# Fitting a nanobody to the strands of ribosomal protein bS6

How do you grip a surface that is both greasy and charged? Our target, small ribosomal subunit protein bS6, offers strands where methionines and tyrosines lie among lysines and an arginine. A binder has to cover the nonpolar parts while leaving each charge either a partner or access to water.

Here is the target: MTKYEIMFILSTHLTDEEKKESVAKVEDILAKAGAQEISTEIMGERKLAYPIKKKENGYYVLTNFVIDGTKLIDVETKLNITESLLKYMIVKNEK

And our starting nanobody: EVQLVESGGGLVQAGGSLRLSCVASGIDIEDDFMAWYRQPPGNERDWVATILDDVTMYADSVKGRFTVSRDNAKNTLYLQMNSLEPEDTATYYCWDDDDGIWGQGTLVTVSS

In silico complex, binder last:
């Protein structure tokens, strides 16, 4: 079992309720793959700081979890079909 | 063509500092998850730091010592490495998550 972090971005067009549902969906995907110690930090809406290529904001969420790394493909497969997620990145946090 | 070119590596004594650069071409790094990884001699690549917009994440082993940043006008990703330790010795790679592209790497050697 290894510590991982996922940063994921939701559309700011979602309602507060839809954002909560999306976070719960990600946590459920992790839990169903056997993840433990799931802990979510809402980082909030972020605007691009660089005005030349200004982009619309995203709603950023960070979730820490511990999982058997062989299960990550299953997690990613389900995340890739989750329509409320604009982007995500999973990183292994060892050392 | 998408290319990532790392530079800034070298030999430094323990306790020292280095700043690595990764110049990107063929993509705008502003829109992508960009990351630093490192590969110690004879070992696998380990994640070091990630940045998207102004949100950063760090491996526990480098928190408080390393800072990832970017200059979107220069399309360049930076890694400021402070308080270097011999365990930080590795080839450091820039990574673009959206395209799945690595740079060629830049060697950092930290002597005791």
């Amino acid at each position: 079992m290894t510590k991982y972090e996922i940063m994921f971005i939701l559309s700011t067009h979602l309602t507060d309720e839809e954002k909560k549902e999306s976070v719960a969906k990600v946590e459920d995907i992790l839990a169903k793959a056997g993840a433990q110690e799931i802990s979510t930090e809402i980082m909030g809406e972020r605007k691009l700081a660089y005005p030349i290529k200004k982009k619309e904001n995203g709603y950023y969420v960070l979730t820490n979890f511990v999982i058997d790394g062989t299960k990550l493909i299953d997690v990613e497969t389900k995340l890739n079909i989750t329509e409320s997620l604009l982007k995500y990145m999973i990183v292994k946090n060892e050392k | 063509e998408v290319q990532l070119v790392e530079s800034g590596g070298g030999l430094v004594q323990a306790g020292g500092s280095l700043r690595l650069s990764c110049v990107a071409s063929g993509i705008d790094i502003e829109d992508d998850f960009m990351a630093w990884y490192r590969q110690p001699p004879g070992n696998e690549r380990d994640w070091v730091a990630t940045i998207l917009d102004d949100v950063t994440m760090y491996a526990d082993s480098v928190k408080g010592r390393f800072t990832v940043s970017r200059d979107n006008a220069k399309n360049t990703l930076y890694l400021q490495m402070n308080s270097l330790e011999p365990e930080d010795t590795a080839t450091y790679y820039c990574w673009d998550d959206d395209d799945g592209i690595w740079g060629q790497g830049t060697l950092v050697t930290v002597s005791s």

Numbering runs sequentially along each chain, without an antibody scheme. All structures and binding effects here are computed, and none is measured.

At the start, the binder's Phe33 in CDR1 rests on target Met7, Lys87, Tyr88 and Met89. CDR2 covers neighboring residues, including target Tyr60, and several binder aspartates pair with positive charges. Each variant builds on the best design so far.

## 1. E30Q, F33H and V55A

With E30Q, F33H and V55A, the predicted bond with the target is far weaker than at the start. Binder Glu30 has no steady partner to lose, but Phe33 and Val55 both lean on target Met7. A more polar ring and a shorter side chain may uncover that patch, though no reliable pose emerges to confirm it.

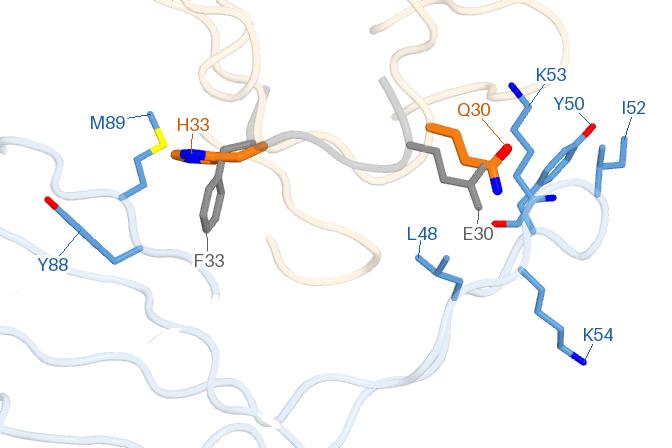
F33H and E30Q laid onto the earlier pose, with old side chains gray, new ones orange and target residues, including Tyr50, Tyr88 and Met89, blue. Dashes in these pictures mark polar contacts in a single prediction; only those that persist from model to model count as bonds in the text.

## 2. F33L, Y58S and D98S

F33L, Y58S and D98S make the modelled binder far less sticky. Leucine keeps position 33 greasy but lacks the ring. The serines replace Tyr58, which grazes target Asn93, and Asp98 in CDR3, which pairs with target Lys87. With the new pose uncertain, we cannot apportion the loss.

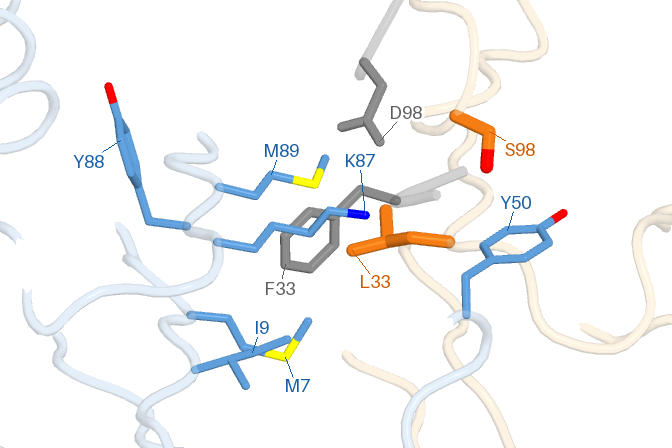
F33L and D98S beside target Met7, Lys87, Tyr88 and Met89.

## 3. F33R, T50Y and V55I

The F33R, T50Y and V55I variant falls far short of the start in predicted binding. Binder Phe33 and Thr50 both touch target Met89, so a charge and a bulky ring arrive at one methionine, while Val55 grows by a carbon. Crowding or buried charge is plausible, but the new contacts are unresolved.

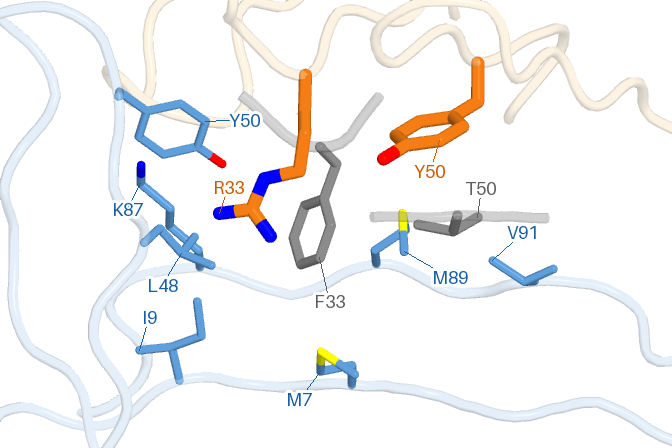
F33R and T50Y near target Met7, Ile9, Met89 and Val91.

## 4. L52P and D98N

With L52P and D98N, we expect a much weaker bond. Binder Leu52 in CDR2 lies against target Ile9 and Tyr60, and proline would shorten its reach and constrain the backbone. Asparagine cannot keep Asp98's salt bridge to target Lys87. Either could explain why the complex has no dependable arrangement.

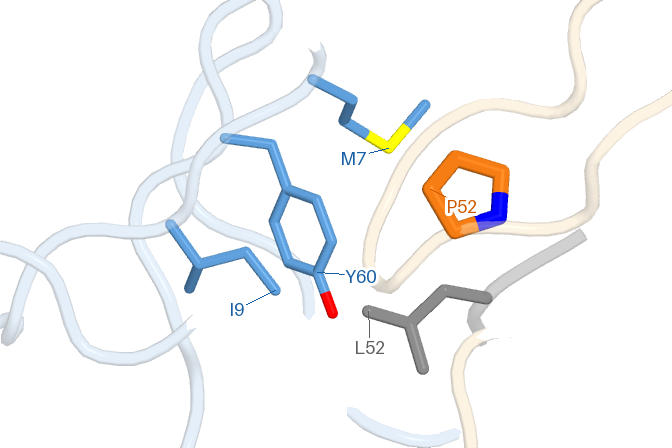
L52P overlaid on the earlier pose, with target Met7, Ile9 and Tyr60.

## 5. E30Y and F33E

E30Y and F33E render the binder far less sticky in the prediction. A ring appears at position 30, which has had no steady contact, and an acid replaces the ring on target Tyr88 and Met89. The binder cannot be placed reliably, perhaps because a carboxylate is costly to strip of water.

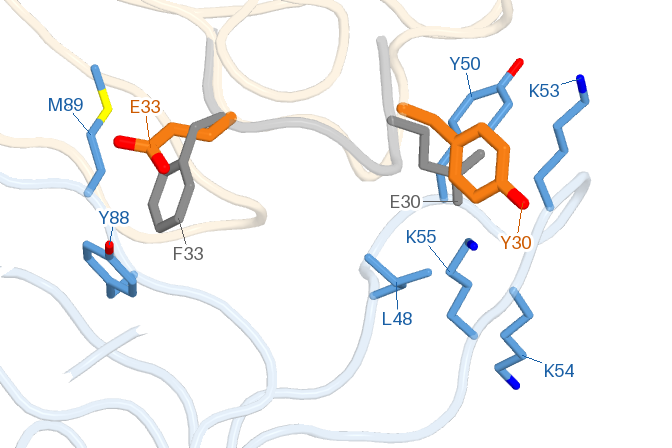
F33E and E30Y on the earlier pose, near target Tyr50, Tyr88 and Met89.

## 6. F33K, L52I and M57I

Computed binding for F33K, L52I and M57I greatly underperforms the start. Lysine brings charge to Phe33's nonpolar contacts, while the isoleucines reshape side chains that meet target Ile9 and Tyr60 (from position 52) and Glu5, Met7 and Leu62 (from 57). No trustworthy pose results, and we keep the starting design.

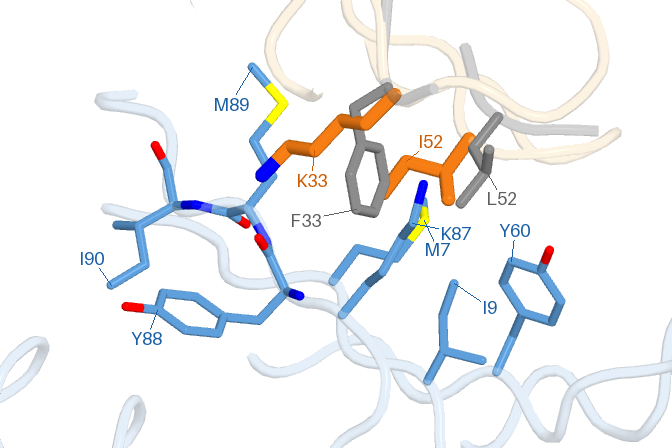
F33K and L52I superposed on the earlier pose, with target Met7, Ile9, Tyr60 and Met89.

## 7. D53Q and D97N

In the D53Q and D97N variant, the predicted bond is far stronger than at the start. In CDR2, Gln53 gives up the aspartate's hydrogen bond to target Tyr60, but still touches that ring and Leu48, and now reaches Lys47. In CDR3, Asn97 stays against target Met89 and adds a hydrogen bond to the backbone of Tyr88.

Why might removing acids help on a basic surface? Amides can donate hydrogen bonds, and they are easier to bury beside nonpolar groups. We cannot credit either mutation alone, and both carry forward.

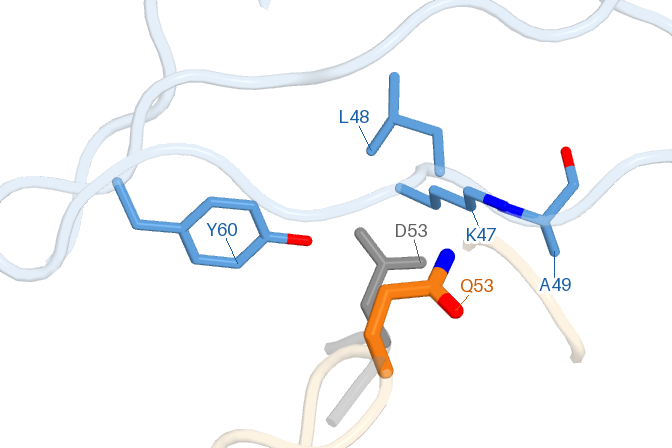
D53Q beside target Lys47, Leu48, Ala49 and Tyr60.

## 8. D28A and N97S

D28A and N97S leave the modelled binder much less sticky than the best design so far. Binder Asp28 has no steady contact at this stage, so suspicion falls on position 97, where serine may be too short to reach the backbone of target Tyr88. Without a clear pose, that remains an inference.

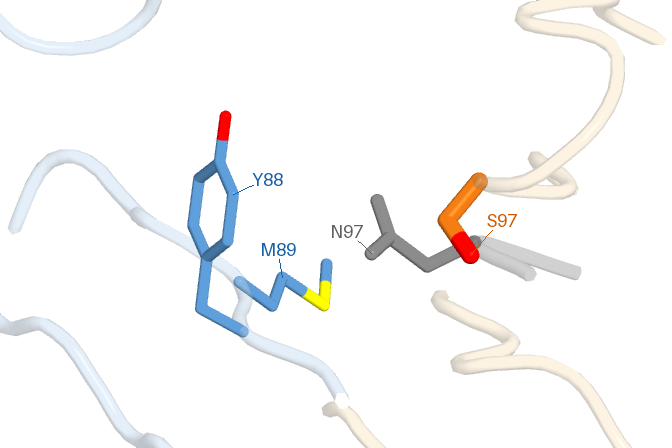
N97S with target Tyr88 and Met89.

## 9. E30R and D98T

The E30R and D98T variant trails the best design so far by a wide margin in predicted binding. Binder Arg30 finds target Tyr50, Gln53 gains hydrogen bonds to the target backbone, and Asp32 pairs with target Lys87. But Thr98 only brushes that lysine, losing its own salt bridge, and contacts from Phe33, Trp47 and Leu52 to target Ile9, Asn93 and Tyr60 disappear. Apparently the gains do not repay the losses.

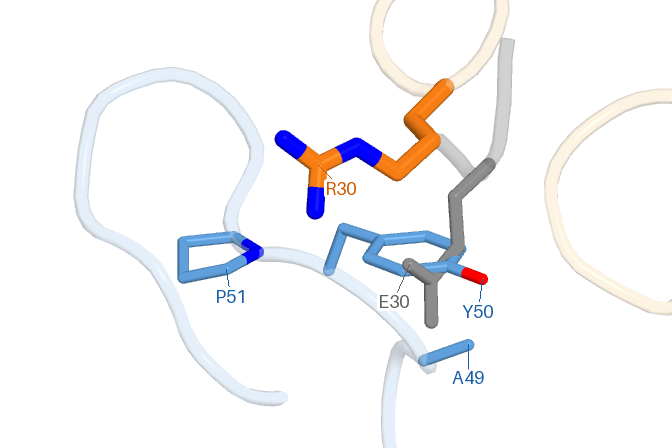
E30R beside target Ala49, Tyr50 and Pro51.

## 10. E30V, L52V and V55I

With E30V, L52V and V55I, the computed bond is stronger than in the best design so far. Binder Val30 just grazes target Ala49, and Val52 keeps target Tyr60 while letting go of Ile9. Ile55 meets the same target residues as valine: Met7, Met43, Arg46 and Tyr60. Binder Gln53 and Asp54 settle against that arginine, while Thr50 leaves target Met89.

A smaller side chain at 52 and a larger one at 55 may seat CDR2 more snugly, though the effects are not separated. All three mutations stay.

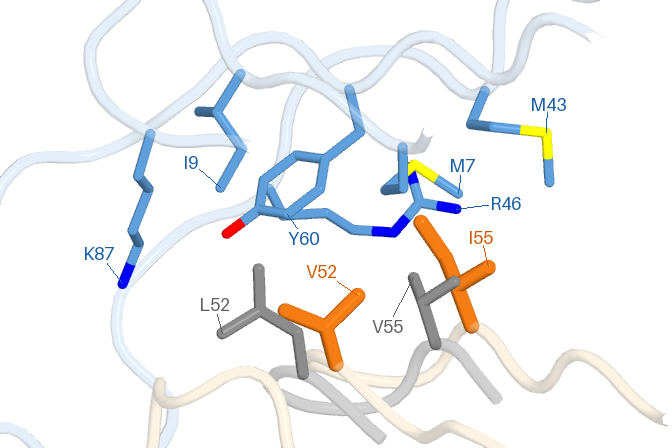
V55I and L52V among target Met7, Ile9, Met43, Arg46 and Tyr60.

## 11. F33K

F33K alone is predicted to make the binder far less sticky. Here position 33 is isolated. Its ring spans target Met7, Ile9, Lys87, Tyr88 and Met89, whereas lysine yields no convincing complex. A flexible chain probably covers this patch poorly, and its charge may repel Lys87.

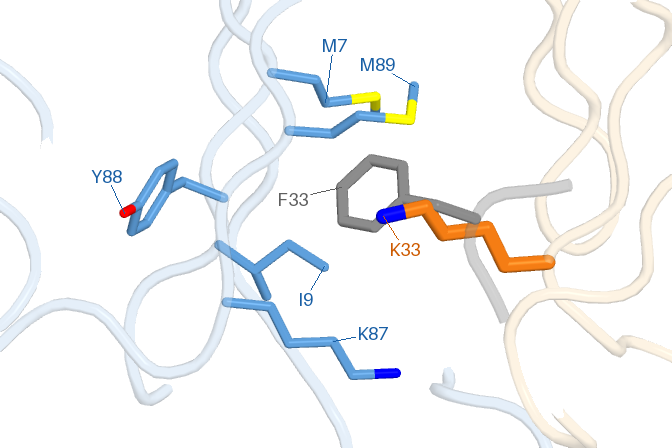
F33K with target Met7, Ile9, Lys87, Tyr88 and Met89.

## 12. I55F

The I55F variant outperforms the best design so far in modelled binding. Binder Phe55 keeps the same neighbors, target Met7, Met43, Arg46 and Tyr60. Nearby, Gln53 gains a hydrogen bond to that tyrosine, while Asp54 loses its packing against the arginine but retains the salt bridge. A broad ring plausibly fits the pliable methionines and flat arginine tip better than isoleucine does. We keep Phe55.

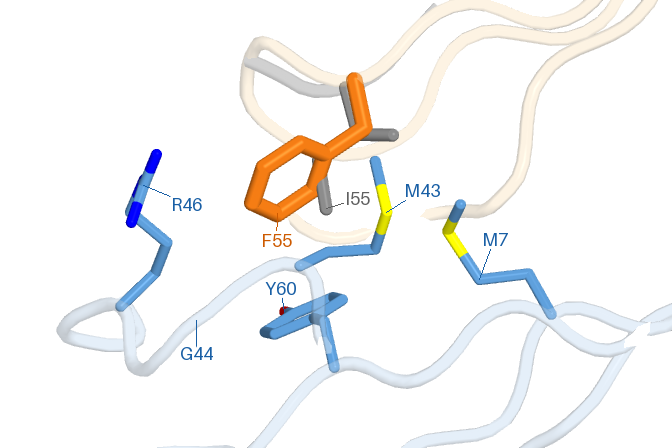
I55F among target Met7, Met43, Arg46 and Tyr60.

## 13. T50P

With T50P, the expected bond is far weaker. In the best design so far, binder Thr50 again rests on target Met89. Proline removes both a hydroxyl and a backbone hydrogen bond donor, which may distort the base of CDR2, but the pose is too uncertain to tell.

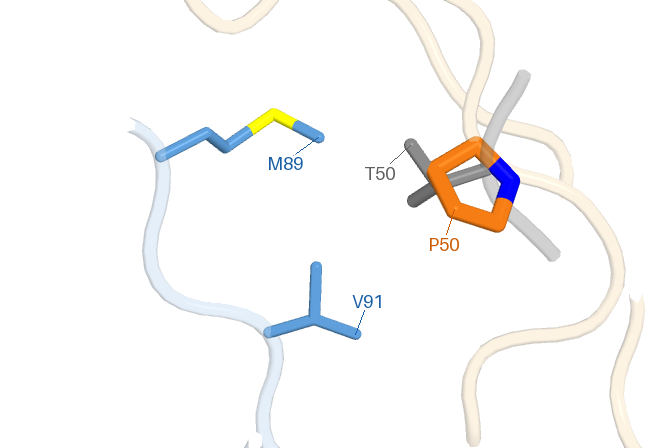
T50P near target Met89 and Val91.

## 14. D54E, F55I and D98E

D54E, F55I and D98E render the binder much less sticky in the model. Binder Glu98 preserves the salt bridge to target Lys87, but Glu54 loses the one to Arg46. Ile55 no longer reaches target Met7, and hydrogen bonds from Asp28 and Gln53 to target Tyr50 and Tyr60 vanish. Undoing I55F probably costs something, and position 54 suggests that an acid's length matters along with its charge.

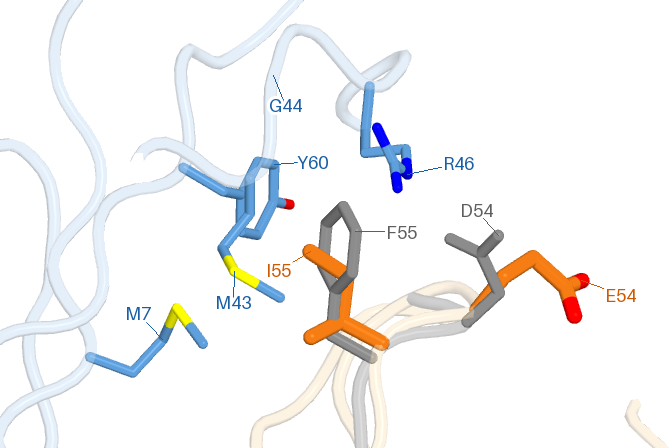
F55I and D54E beside target Met7, Met43, Arg46 and Tyr60.

## 15. F33E

Predicted binding for F33E falls far below the best design so far. The binder loses the ring spanning target Met7, Ile9 and Met89, and finds no settled position. Since either charge fares poorly here, the missing nonpolar surface is the likely common cause.

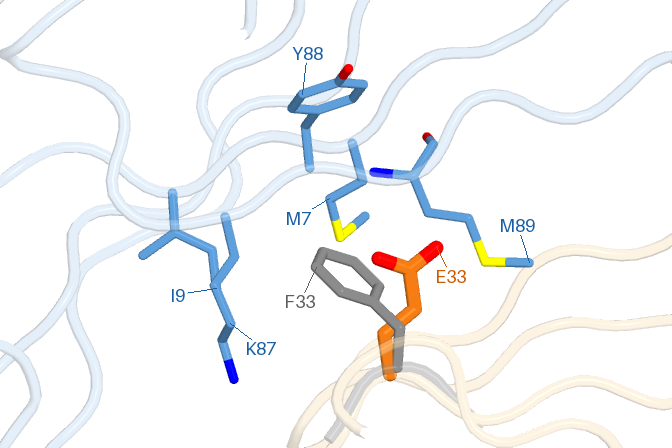
F33E laid onto the earlier pose, with target Met7, Ile9, Lys87 and Met89.

## 16. D28V, F33V and D98N

With D28V, F33V and D98N, the modelled bond is much weaker. By now binder Asp28 hydrogen bonds to target Tyr50, which a valine side chain cannot do. Val33 offers less surface than the ring, and Asn98 has no charge for target Lys87. Any of these could contribute, and the new geometry is unreliable.

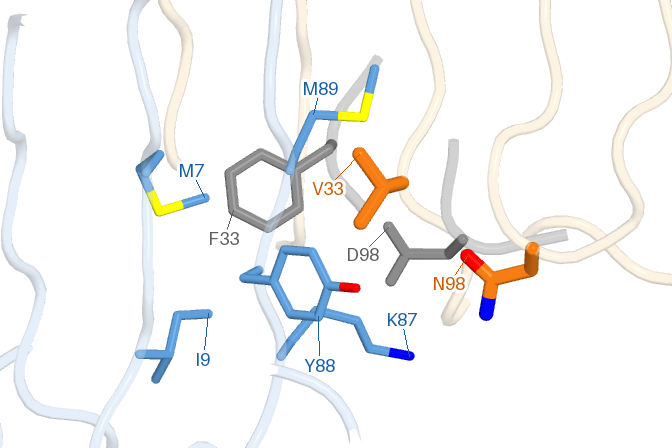
F33V and D98N near target Met7, Lys87, Tyr88 and Met89.

## 17. V52P

V52P is expected to leave the binder far less sticky. Binder Val52 now touches target Met7 and Tyr60, and proline keeps only Met7. Phe33 picks up Tyr60, but Asp28 loses target Tyr50, and framework Tyr37 loses target Met89. Such scattered changes suggest that proline shifts how the whole binder sits.

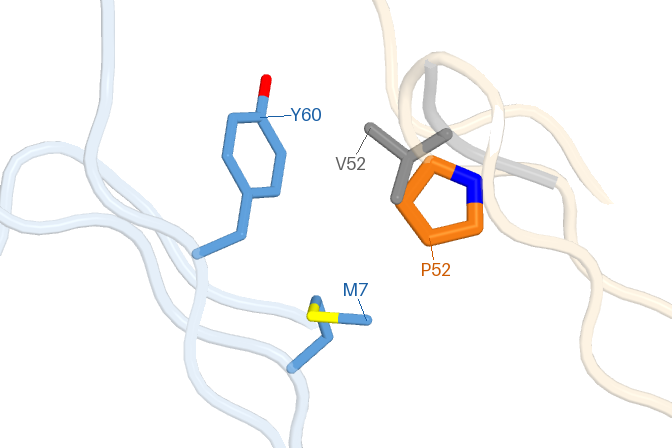
V52P with target Met7 and Tyr60.

## 18. D32G and D98N

The D32G and D98N variant greatly underperforms the best design so far in computed binding. Both binder acids lie by target Lys87, Asp32 in glancing contact and Asp98 in a salt bridge. No credible pose remains, perhaps because the lysine loses its countercharge or because glycine loosens CDR1.

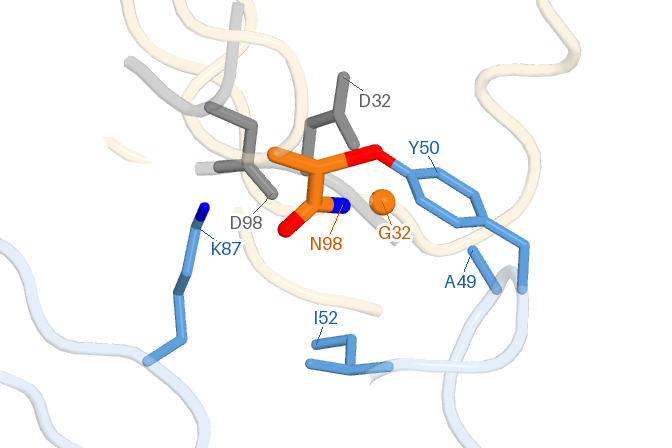
D98N and D32G near target Ala49, Tyr50 and Lys87.

## What this target wants

The best design overall is variant 12, which carries E30V, L52V, D53Q, V55F and D97N and is predicted to bind far better than the start, with a confidently modelled interface.

Its sequence is: EVQLVESGGGLVQAGGSLRLSCVASGIDIVDDFMAWYRQPPGNERDWVATIVQDFTMYADSVKGRFTVSRDNAKNTLYLQMNSLEPEDTATYYCWDNDDGIWGQGTLVTVSS

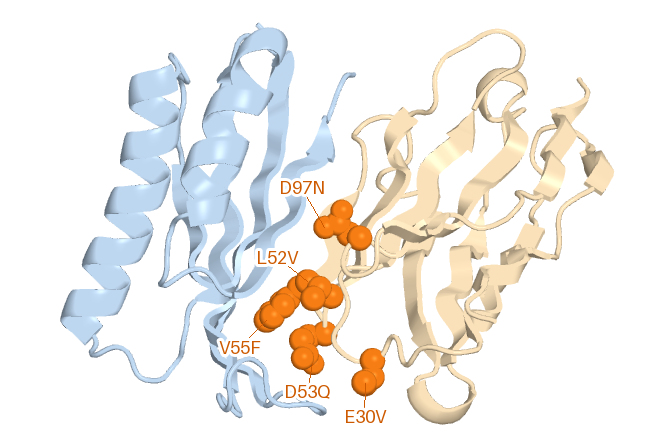
The whole final complex, with the target pale blue, the binder pale orange and side chains that differ from the start as orange spheres.

The predictions favor two aromatic anchors on the binder: Phe33 over target Met7, Ile9 and Met89, and Phe55 against Met7, Met43, Arg46 and Tyr60. Binder Val30, Thr50, Val52 and Met57 extend the packing.

They also favor acids that have a definite partner, with binder Asp54 facing target Arg46 and Asp98 facing Lys87. Neutral amides suit positions 53 and 97, where they hydrogen bond to target Tyr60 and the Tyr88 backbone. These polar preferences are less certain, because they come from combined mutations.

What the predictions disfavor is charge at position 33, proline at 50 or 52 and, more tentatively, a smaller side chain at 33 or the loss of either salt bridge. The pattern they favor covers the methionines with rings and keeps short acids within reach of the positive charges.